Researcher: How does a nanobody grip a helical surface where greasy methionines and a phenylalanine lie among polar glutamines, threonines and a lysine? The target is a bacterial nucleoid-associated protein of the YbaB/EbfC family.

Target sequence: MGIFDKIKDINEMRKQAKQIEMTLATVSVSGSSSGSKIKITMDGNQKIQSVEVSPDIAGDKAEIARHIRSALEDLFKQHKKILQSKFGGMMQ

Starting nanobody: QVQLQESGGGLVQAGGSLRLSCAVSGITVSDAFMYWYRQAPGKQRELVAIILTNGDTHYADSAKGRFTISRDNTKNTVYLQMDNLKPEDTAVYYCNALYKLRSYWGQGTQVTVSS

A model of the two together, with the target as the first chain:
């Protein structure tokens, strides 16, 4: 493979990556803590869009931190599911 | 063996409507992200509309309120309904599929909007 062919292949990969990034920006993903005390929303590129805190959230710092961790774990679980369902064939 | 074939382009007066079709073979349209792009002479190709695998749609600002992307899974076809056309909508319109990290393009259909 010559240098020209490698440059052409890199350019095609960049165009495809940009298209995938643009498409992922249109996808919305949310994760929630137990009892929906905290809800975090991001786009498909994992850019955080919002954080919603329930008005009835209570507890000390450790309990609130557990809600945050739980919401984030759910968020990334949902993100993985959306990638598999919408992009699963694309990854293979 | 994936093939995308656009049709429905032509000459139309400003304020008129056209419906573009993209017949797809080799993949199922509901398994792909489907796009309409357009390119006017001397300009960069630009996004017009997206329909995702789940049916969600997104539009460029220039298309919002005037254009509608849709699909018919029984015909494996994607559509672009274009209403209230303006001379600046004159371009070659391309159907595009993103499937399994591969991008497939049709040959394009010319839309010309006269004032």
């Amino acid at each position: 493979m010559g240098i020209f062919d490698k440059i052409k292949d890199i350019n095609e990969m960049r165009k495809q990556a940009k298209q995938i990034e643009m498409t992922l920006a249109t996808v919305s993903v949310s994760g929630s803590s137990s009892g929906s005390k905290i809800k975090i929303t991001m786009d498909g590129n994992q850019k955080i869009q919002s954080v919603e805190v329930s008005p009835d959230i209570a507890g000390d710092k450790a309990e609130i931190a557990r809600h945050i961790r739980s919401a984030l774990e759910d968020l990334f679980k949902q993100h993985k599911k959306i990638l598999q369902s919408k992009f699963g064939g694309m990854m293979q | 063996q994936v093939q995308l074939q656009e049709s429905g382009g032509g000459l139309v007066q400003a304020g008129g409507s056209l419906r573009l079709s993209c017949a797809v073979s080799g993949i199922t349209v509901s398994d792909a992200f489907m796009y309409w792009y357009r390119q006017a002479p001397g300009k960069q190709r630009e996004l017009v509309a997206i329909i995702l695998t789940n049916g969600d749609t997104h539009y460029a600002d220039s298309a919002k309120g005037r254009f509608t992307i849709s699909r018919d899974n029984t015909k494996n076809t994607v559509y672009l309904q274009m209403d209230n056309l303006k001379p600046e909508d004159t371009a070659v319109y391309y159907c595009n599929a993103l499937y399994k990290l591969r991008s497939y393009w049709g040959q394009g259909t010319q839309v010309t909007v006269s004032s």

Modeller: It has to cover the hydrophobic patches while giving nearby polar groups partners. All structures and outcomes here are computed, and no binding has been measured. Numbering runs sequentially along each chain, without an antibody scheme. Mutations are always in the binder, and each candidate is compared with the best design so far, the baseline.

Researcher: Is F33Y/L98R predicted to make the binder stick better?

Modeller: No, predicted binding is far worse. In the baseline, F33 in CDR1 rests against target T23, K86, F87 and M90, and L98 in CDR3 against I20 and M90. The candidate has no reliable pose. A hydroxyl and a charge may both suit this greasy patch poorly, but their effects cannot be separated.

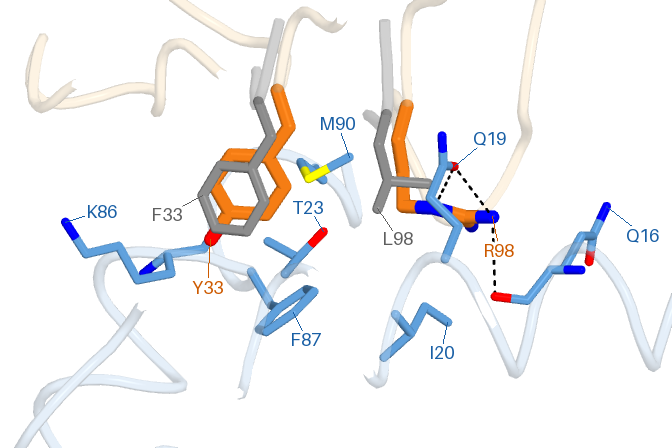
F33Y/L98R near target I20, F87 and M90, with old side chains gray, new ones orange and target residues blue. Each close-up shows one of several predicted models, with close polar atoms joined by dashes; the text goes by what most predictions agree on, which may be fewer bonds.

Researcher: Does the Y35F/N54G variant hold on as well as the baseline?

Modeller: No, it is expected to hold far less well. Y35 in CDR1 lies against target Q19 and M22 and hydrogen-bonds to T23, while N54 in CDR2 hydrogen-bonds to K86. Both polar groups disappear, and no convincing complex emerges. Either loss could be responsible.

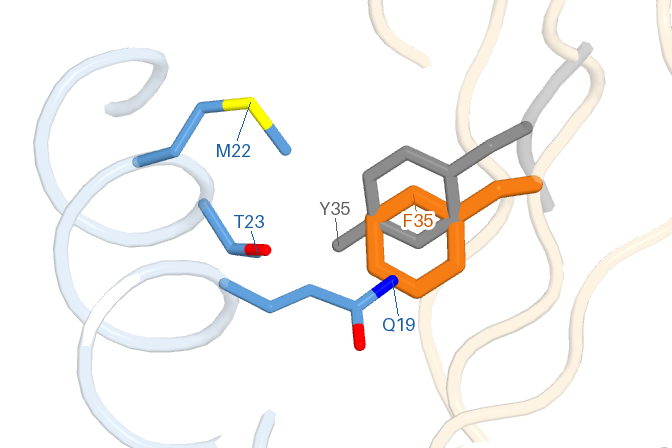
Y35F beside target Q19, M22 and T23.

Researcher: Is L52F harmful or helpful?

Modeller: Very helpful, according to the prediction. L52 in CDR2 only grazes target T23, T26 and V27, whereas phenylalanine settles against T23, V27 and K86. Binder N54 also gains a hydrogen bond to S85. The ring seems to fill space that leucine leaves open, and L52F joins the baseline.

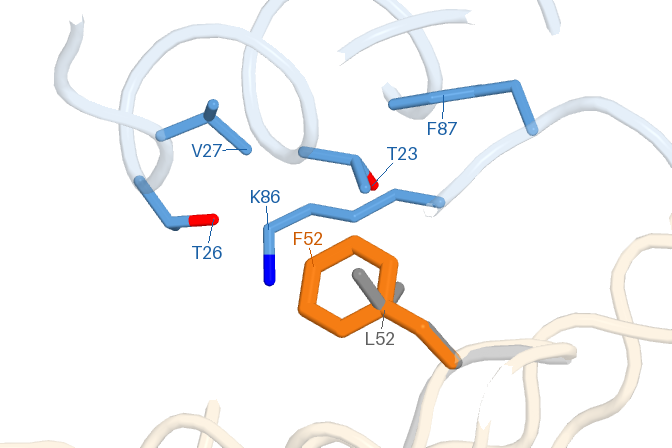
L52F near target T23, V27 and K86, with the old binder laid onto the new pose.

Researcher: Does T53D/S103D improve the binding?

Modeller: No, computed binding falls sharply. T53 in CDR2 hydrogen-bonds to the backbone of target K86, and S103 in CDR3 to Q19. With two aspartates, the placement becomes too uncertain to read. Burying charge at these neutral contacts may be costly.

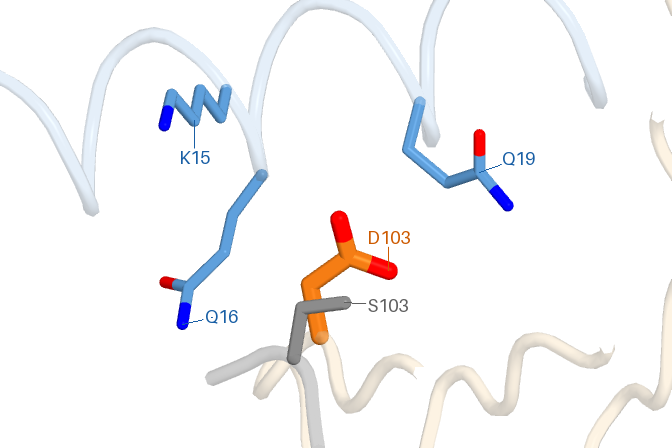
S103D beside target K15, Q16 and Q19.

Researcher: Does Y35F/T53V keep its hold on the target?

Modeller: No, the modelled hold is much weaker. F35 retains target Q19 but loses M22 and the hydrogen bond to T23. V53 merely brushes K86, without threonine's bond to its backbone. Binder L47 also leaves M22, and N54 leaves S85. Removing two hydroxyls plausibly loosens the fit, though neither is tested alone.

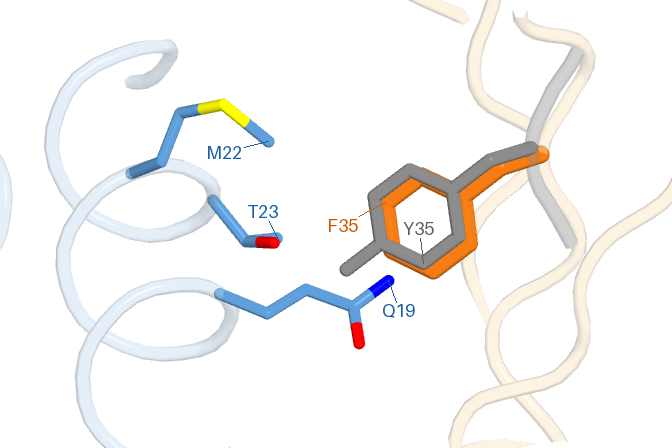
Y35F with target Q19, M22 and T23.

Researcher: Is T53I/K100R a help or a hindrance?

Modeller: Neither, the prediction suggests. I53 bonds to target K86 backbone to backbone, so that link can exist without threonine's hydroxyl. R100 in CDR3, like the lysine, hardly reaches M90. The binder's F33, N54 and L98 lose contacts with K86, S85 and M90 respectively, at no clear net cost. The baseline stays.

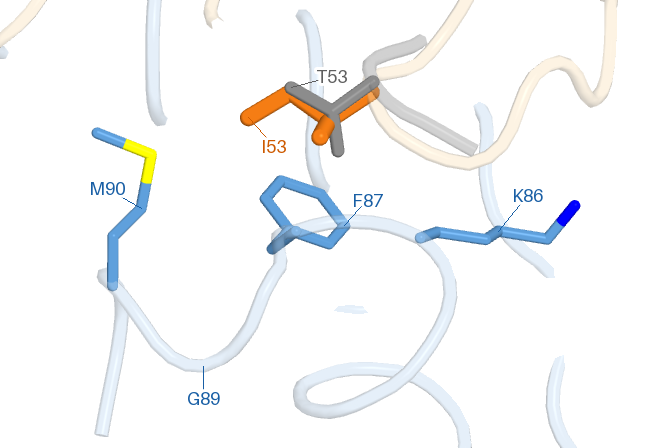
T53I near target K86, F87 and M90.

Researcher: Would F52Y make the binder stick more tightly?

Modeller: No, predicted binding is worse. Tyrosine keeps target V27 and K86 and adds a hydrogen bond to T26, but gives up the packing against T23. The new bond apparently fails to repay the poorer fit or the cost of stripping water from the hydroxyl.

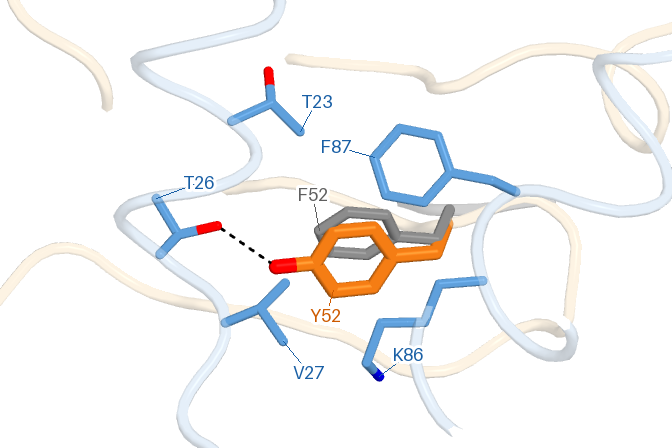
F52Y among target T23, T26, V27 and K86.

Researcher: Does the L98H variant still hold as well?

Modeller: No, it is expected to hold less well. In this baseline L98 leans on target M90. Histidine adds Q16, I20 and Q19, hydrogen-bonding to the last, while binder F33 gains I20 and S103 a backbone bond to Q16. These gains do not explain the decline, though a polar ring may suit the spot less than leucine.

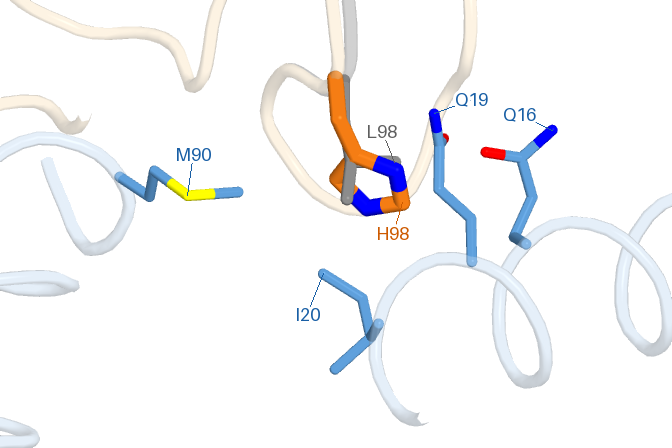
L98H near target Q16, Q19, I20 and M90.

Researcher: Is N54D/H58Y harmful or helpful?

Modeller: Helpful, by the prediction. D54 exchanges asparagine's hydrogen bonds with target S85 for a salt bridge to K86. Y58 in CDR2 lies against T26, as histidine does, and binder L101 gains M90. Charge pairing is an attractive explanation, but tyrosine may contribute too. Both mutations are carried forward.

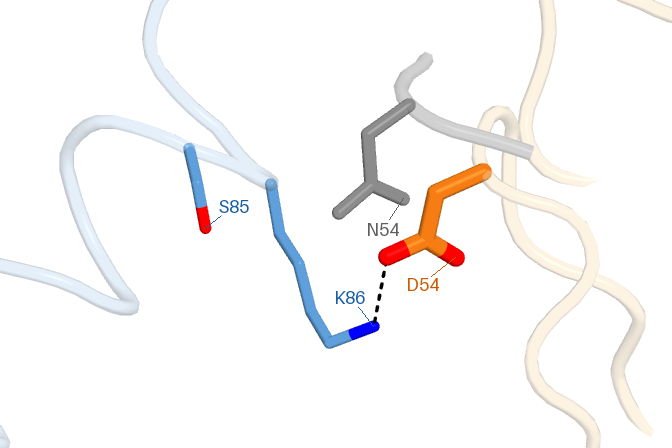
N54D beside target S85 and K86.

Researcher: Does Y99H strengthen the binding?

Modeller: No, computed binding stays roughly level. Y99 in CDR3 only skims target M90, and histidine makes no lasting contact. Binder L101 loses I20, with little apparent effect. Position 99 looks peripheral, and the tyrosine stays.

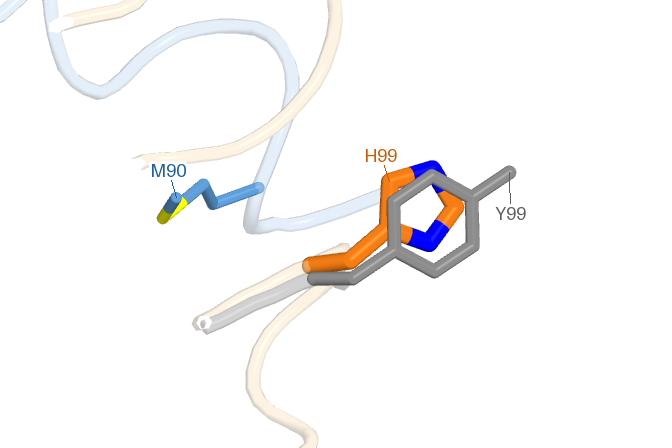
Y99H near target M90.

Researcher: Does Y35T/S103K hold on as well as before?

Modeller: No, the predicted hold is far weaker, with no dependable pose. Threonine is probably too short to replace Y35 against target Q19, M22 and T23. Lysine puts a long, charged chain where S103 bonds to Q19. Either could disrupt this side of the interface.

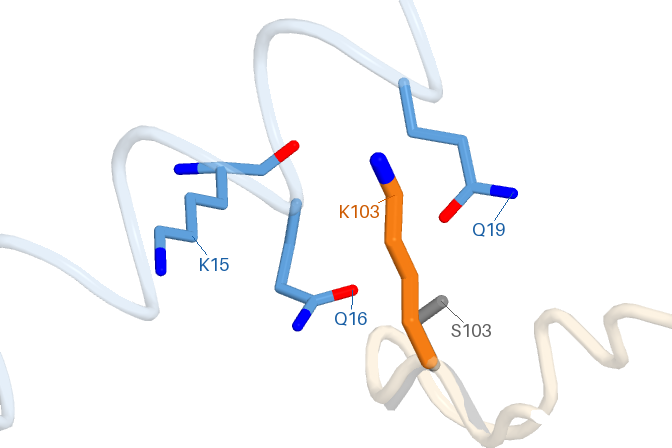
S103K near target K15, Q16 and Q19, with the variant laid onto the earlier design's pose.

Researcher: Is K100R alone harmful or helpful?

Modeller: Neither, as modelled. Both side chains just skim target M90 and Q92, so exchanging one positive charge for another seems to matter little. The baseline keeps K100.

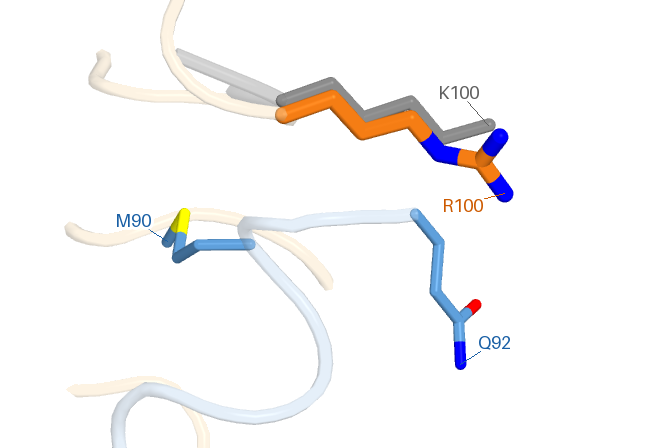
K100R beside target M90 and Q92.

Researcher: Does F33I/T53I make the binder stick better?

Modeller: Yes, predicted binding improves greatly. I33 keeps target F87 and M90 while releasing T23 and K86. T53 has little contact in this baseline, but I53 packs against F87 and G88 and bonds to K86 through the backbone. Binder Y35 gains packing on T23, F52 reaches F87, and D54 forms a backbone bond with S85, although L101 loses I20 and M91.

The smaller residue at 33 may let CDR2 close around F87. T53I is neutral alongside K100R on an earlier baseline, which suggests it depends on its neighbours. Both mutations enter the baseline.

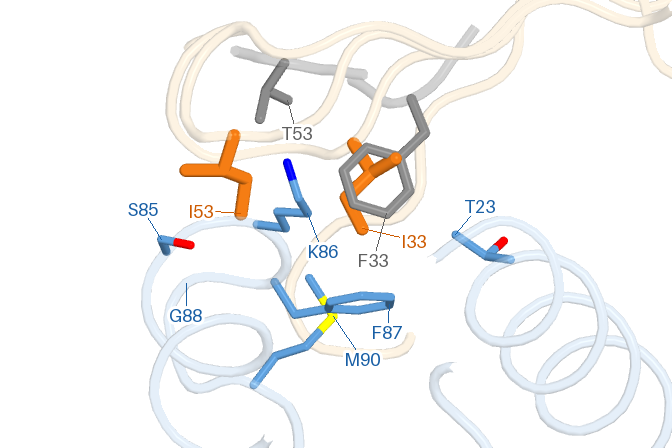
F33I/T53I around target K86, F87, G88 and M90.

Researcher: Does the I50L variant hold on just as well?

Modeller: Yes, about equally in the prediction. I50 in CDR2 rests on target T26, while leucine only brushes T23. That contact seems dispensable, but nothing is gained, so I50 remains.

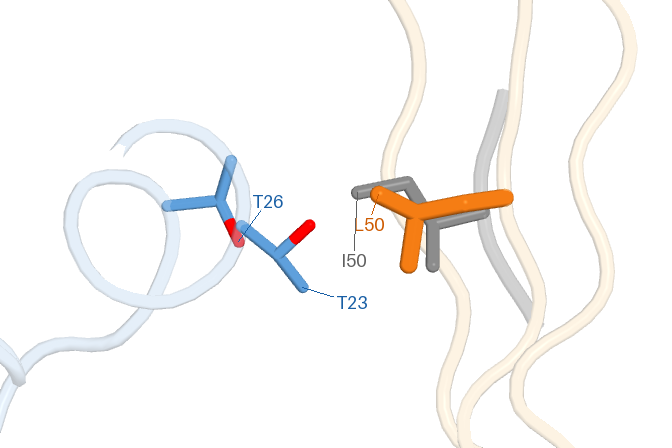
I50L near target T23 and T26.

Researcher: Does I33F/K100L help or harm?

Modeller: It is predicted to do considerable harm. F33 touches target F87 and M90 as isoleucine does, and L100 remains as marginal to M90 as lysine. Binder L98 gains Q19, but Y35 loses its packing on T23. The ring may crowd its neighbours, although an effect of K100L cannot be excluded.

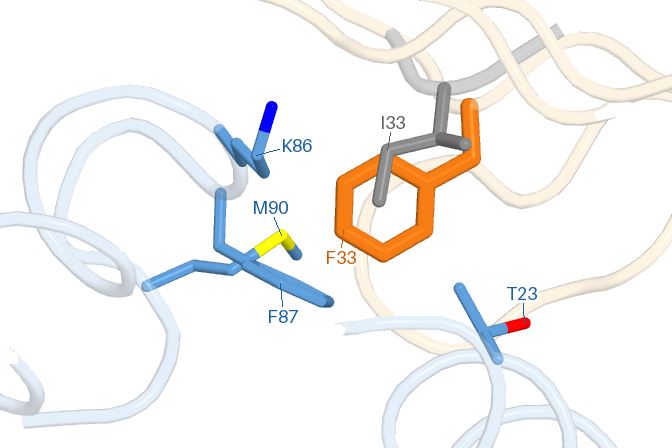
I33F near target T23, F87 and M90.

Researcher: Does I33L/F52W improve the binding?

Modeller: No, expected binding is worse. L33 keeps target F87 but loses M90, and W52 keeps V27 and K86 but loses T23 and F87. Both remain hydrophobic, so shape is the likely problem, at either position or both.

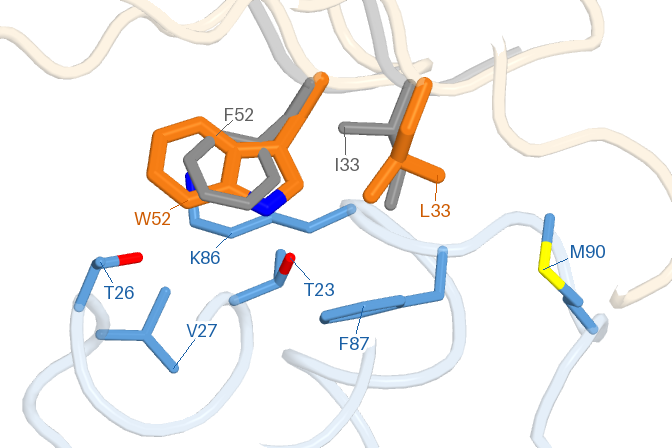
I33L/F52W among target T23, V27, K86, F87 and M90.

Researcher: Which design comes out best overall?

Modeller: The one carrying F33I/L52F/T53I/N54D/H58Y. It has a confidently modelled interface and is predicted to bind far better than the start.

Final sequence: QVQLQESGGGLVQAGGSLRLSCAVSGITVSDAIMYWYRQAPGKQRELVAIIFIDGDTYYADSAKGRFTISRDNTKNTVYLQMDNLKPEDTAVYYCNALYKLRSYWGQGTQVTVSS

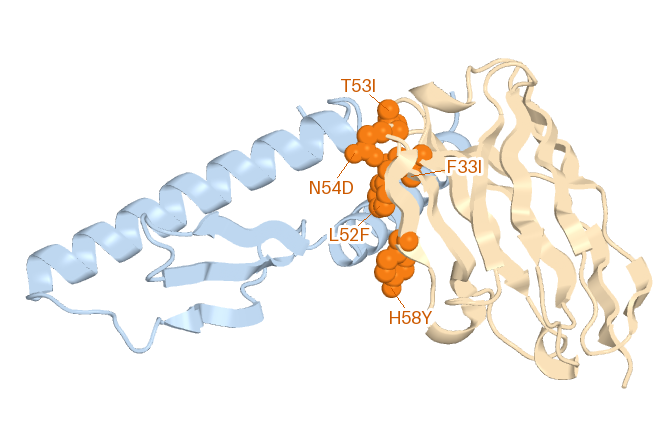
The whole final complex, with the target pale blue, the binder pale orange and side chains that differ from the start as orange spheres.

Researcher: What does this target want from a binder?

Modeller: The predictions favor closely fitted hydrophobic side chains around target F87 and M90: isoleucines at binder positions 33 and 53, leucine at 98, and phenylalanine at 52, which also covers T23 and V27. Target K86 pairs with binder D54 and D56 in the final model. Along the target's Q19 to T26 stretch, the favored design keeps hydrogen bonds from Y35 to T23 and from N96 and S103 to Q19, with L47 on M22 and Y58 on T26.

Positions 50, 99 and 100 tolerate the conservative changes tried. The predictions argue against tyrosine at 52 and histidine at 98, despite their added hydrogen bonds. On the weaker evidence of paired mutations, they also discourage replacing Y35, putting tryptophan at 52, swapping I33 for a ring or leucine, and placing charge at 53, 98 or 103.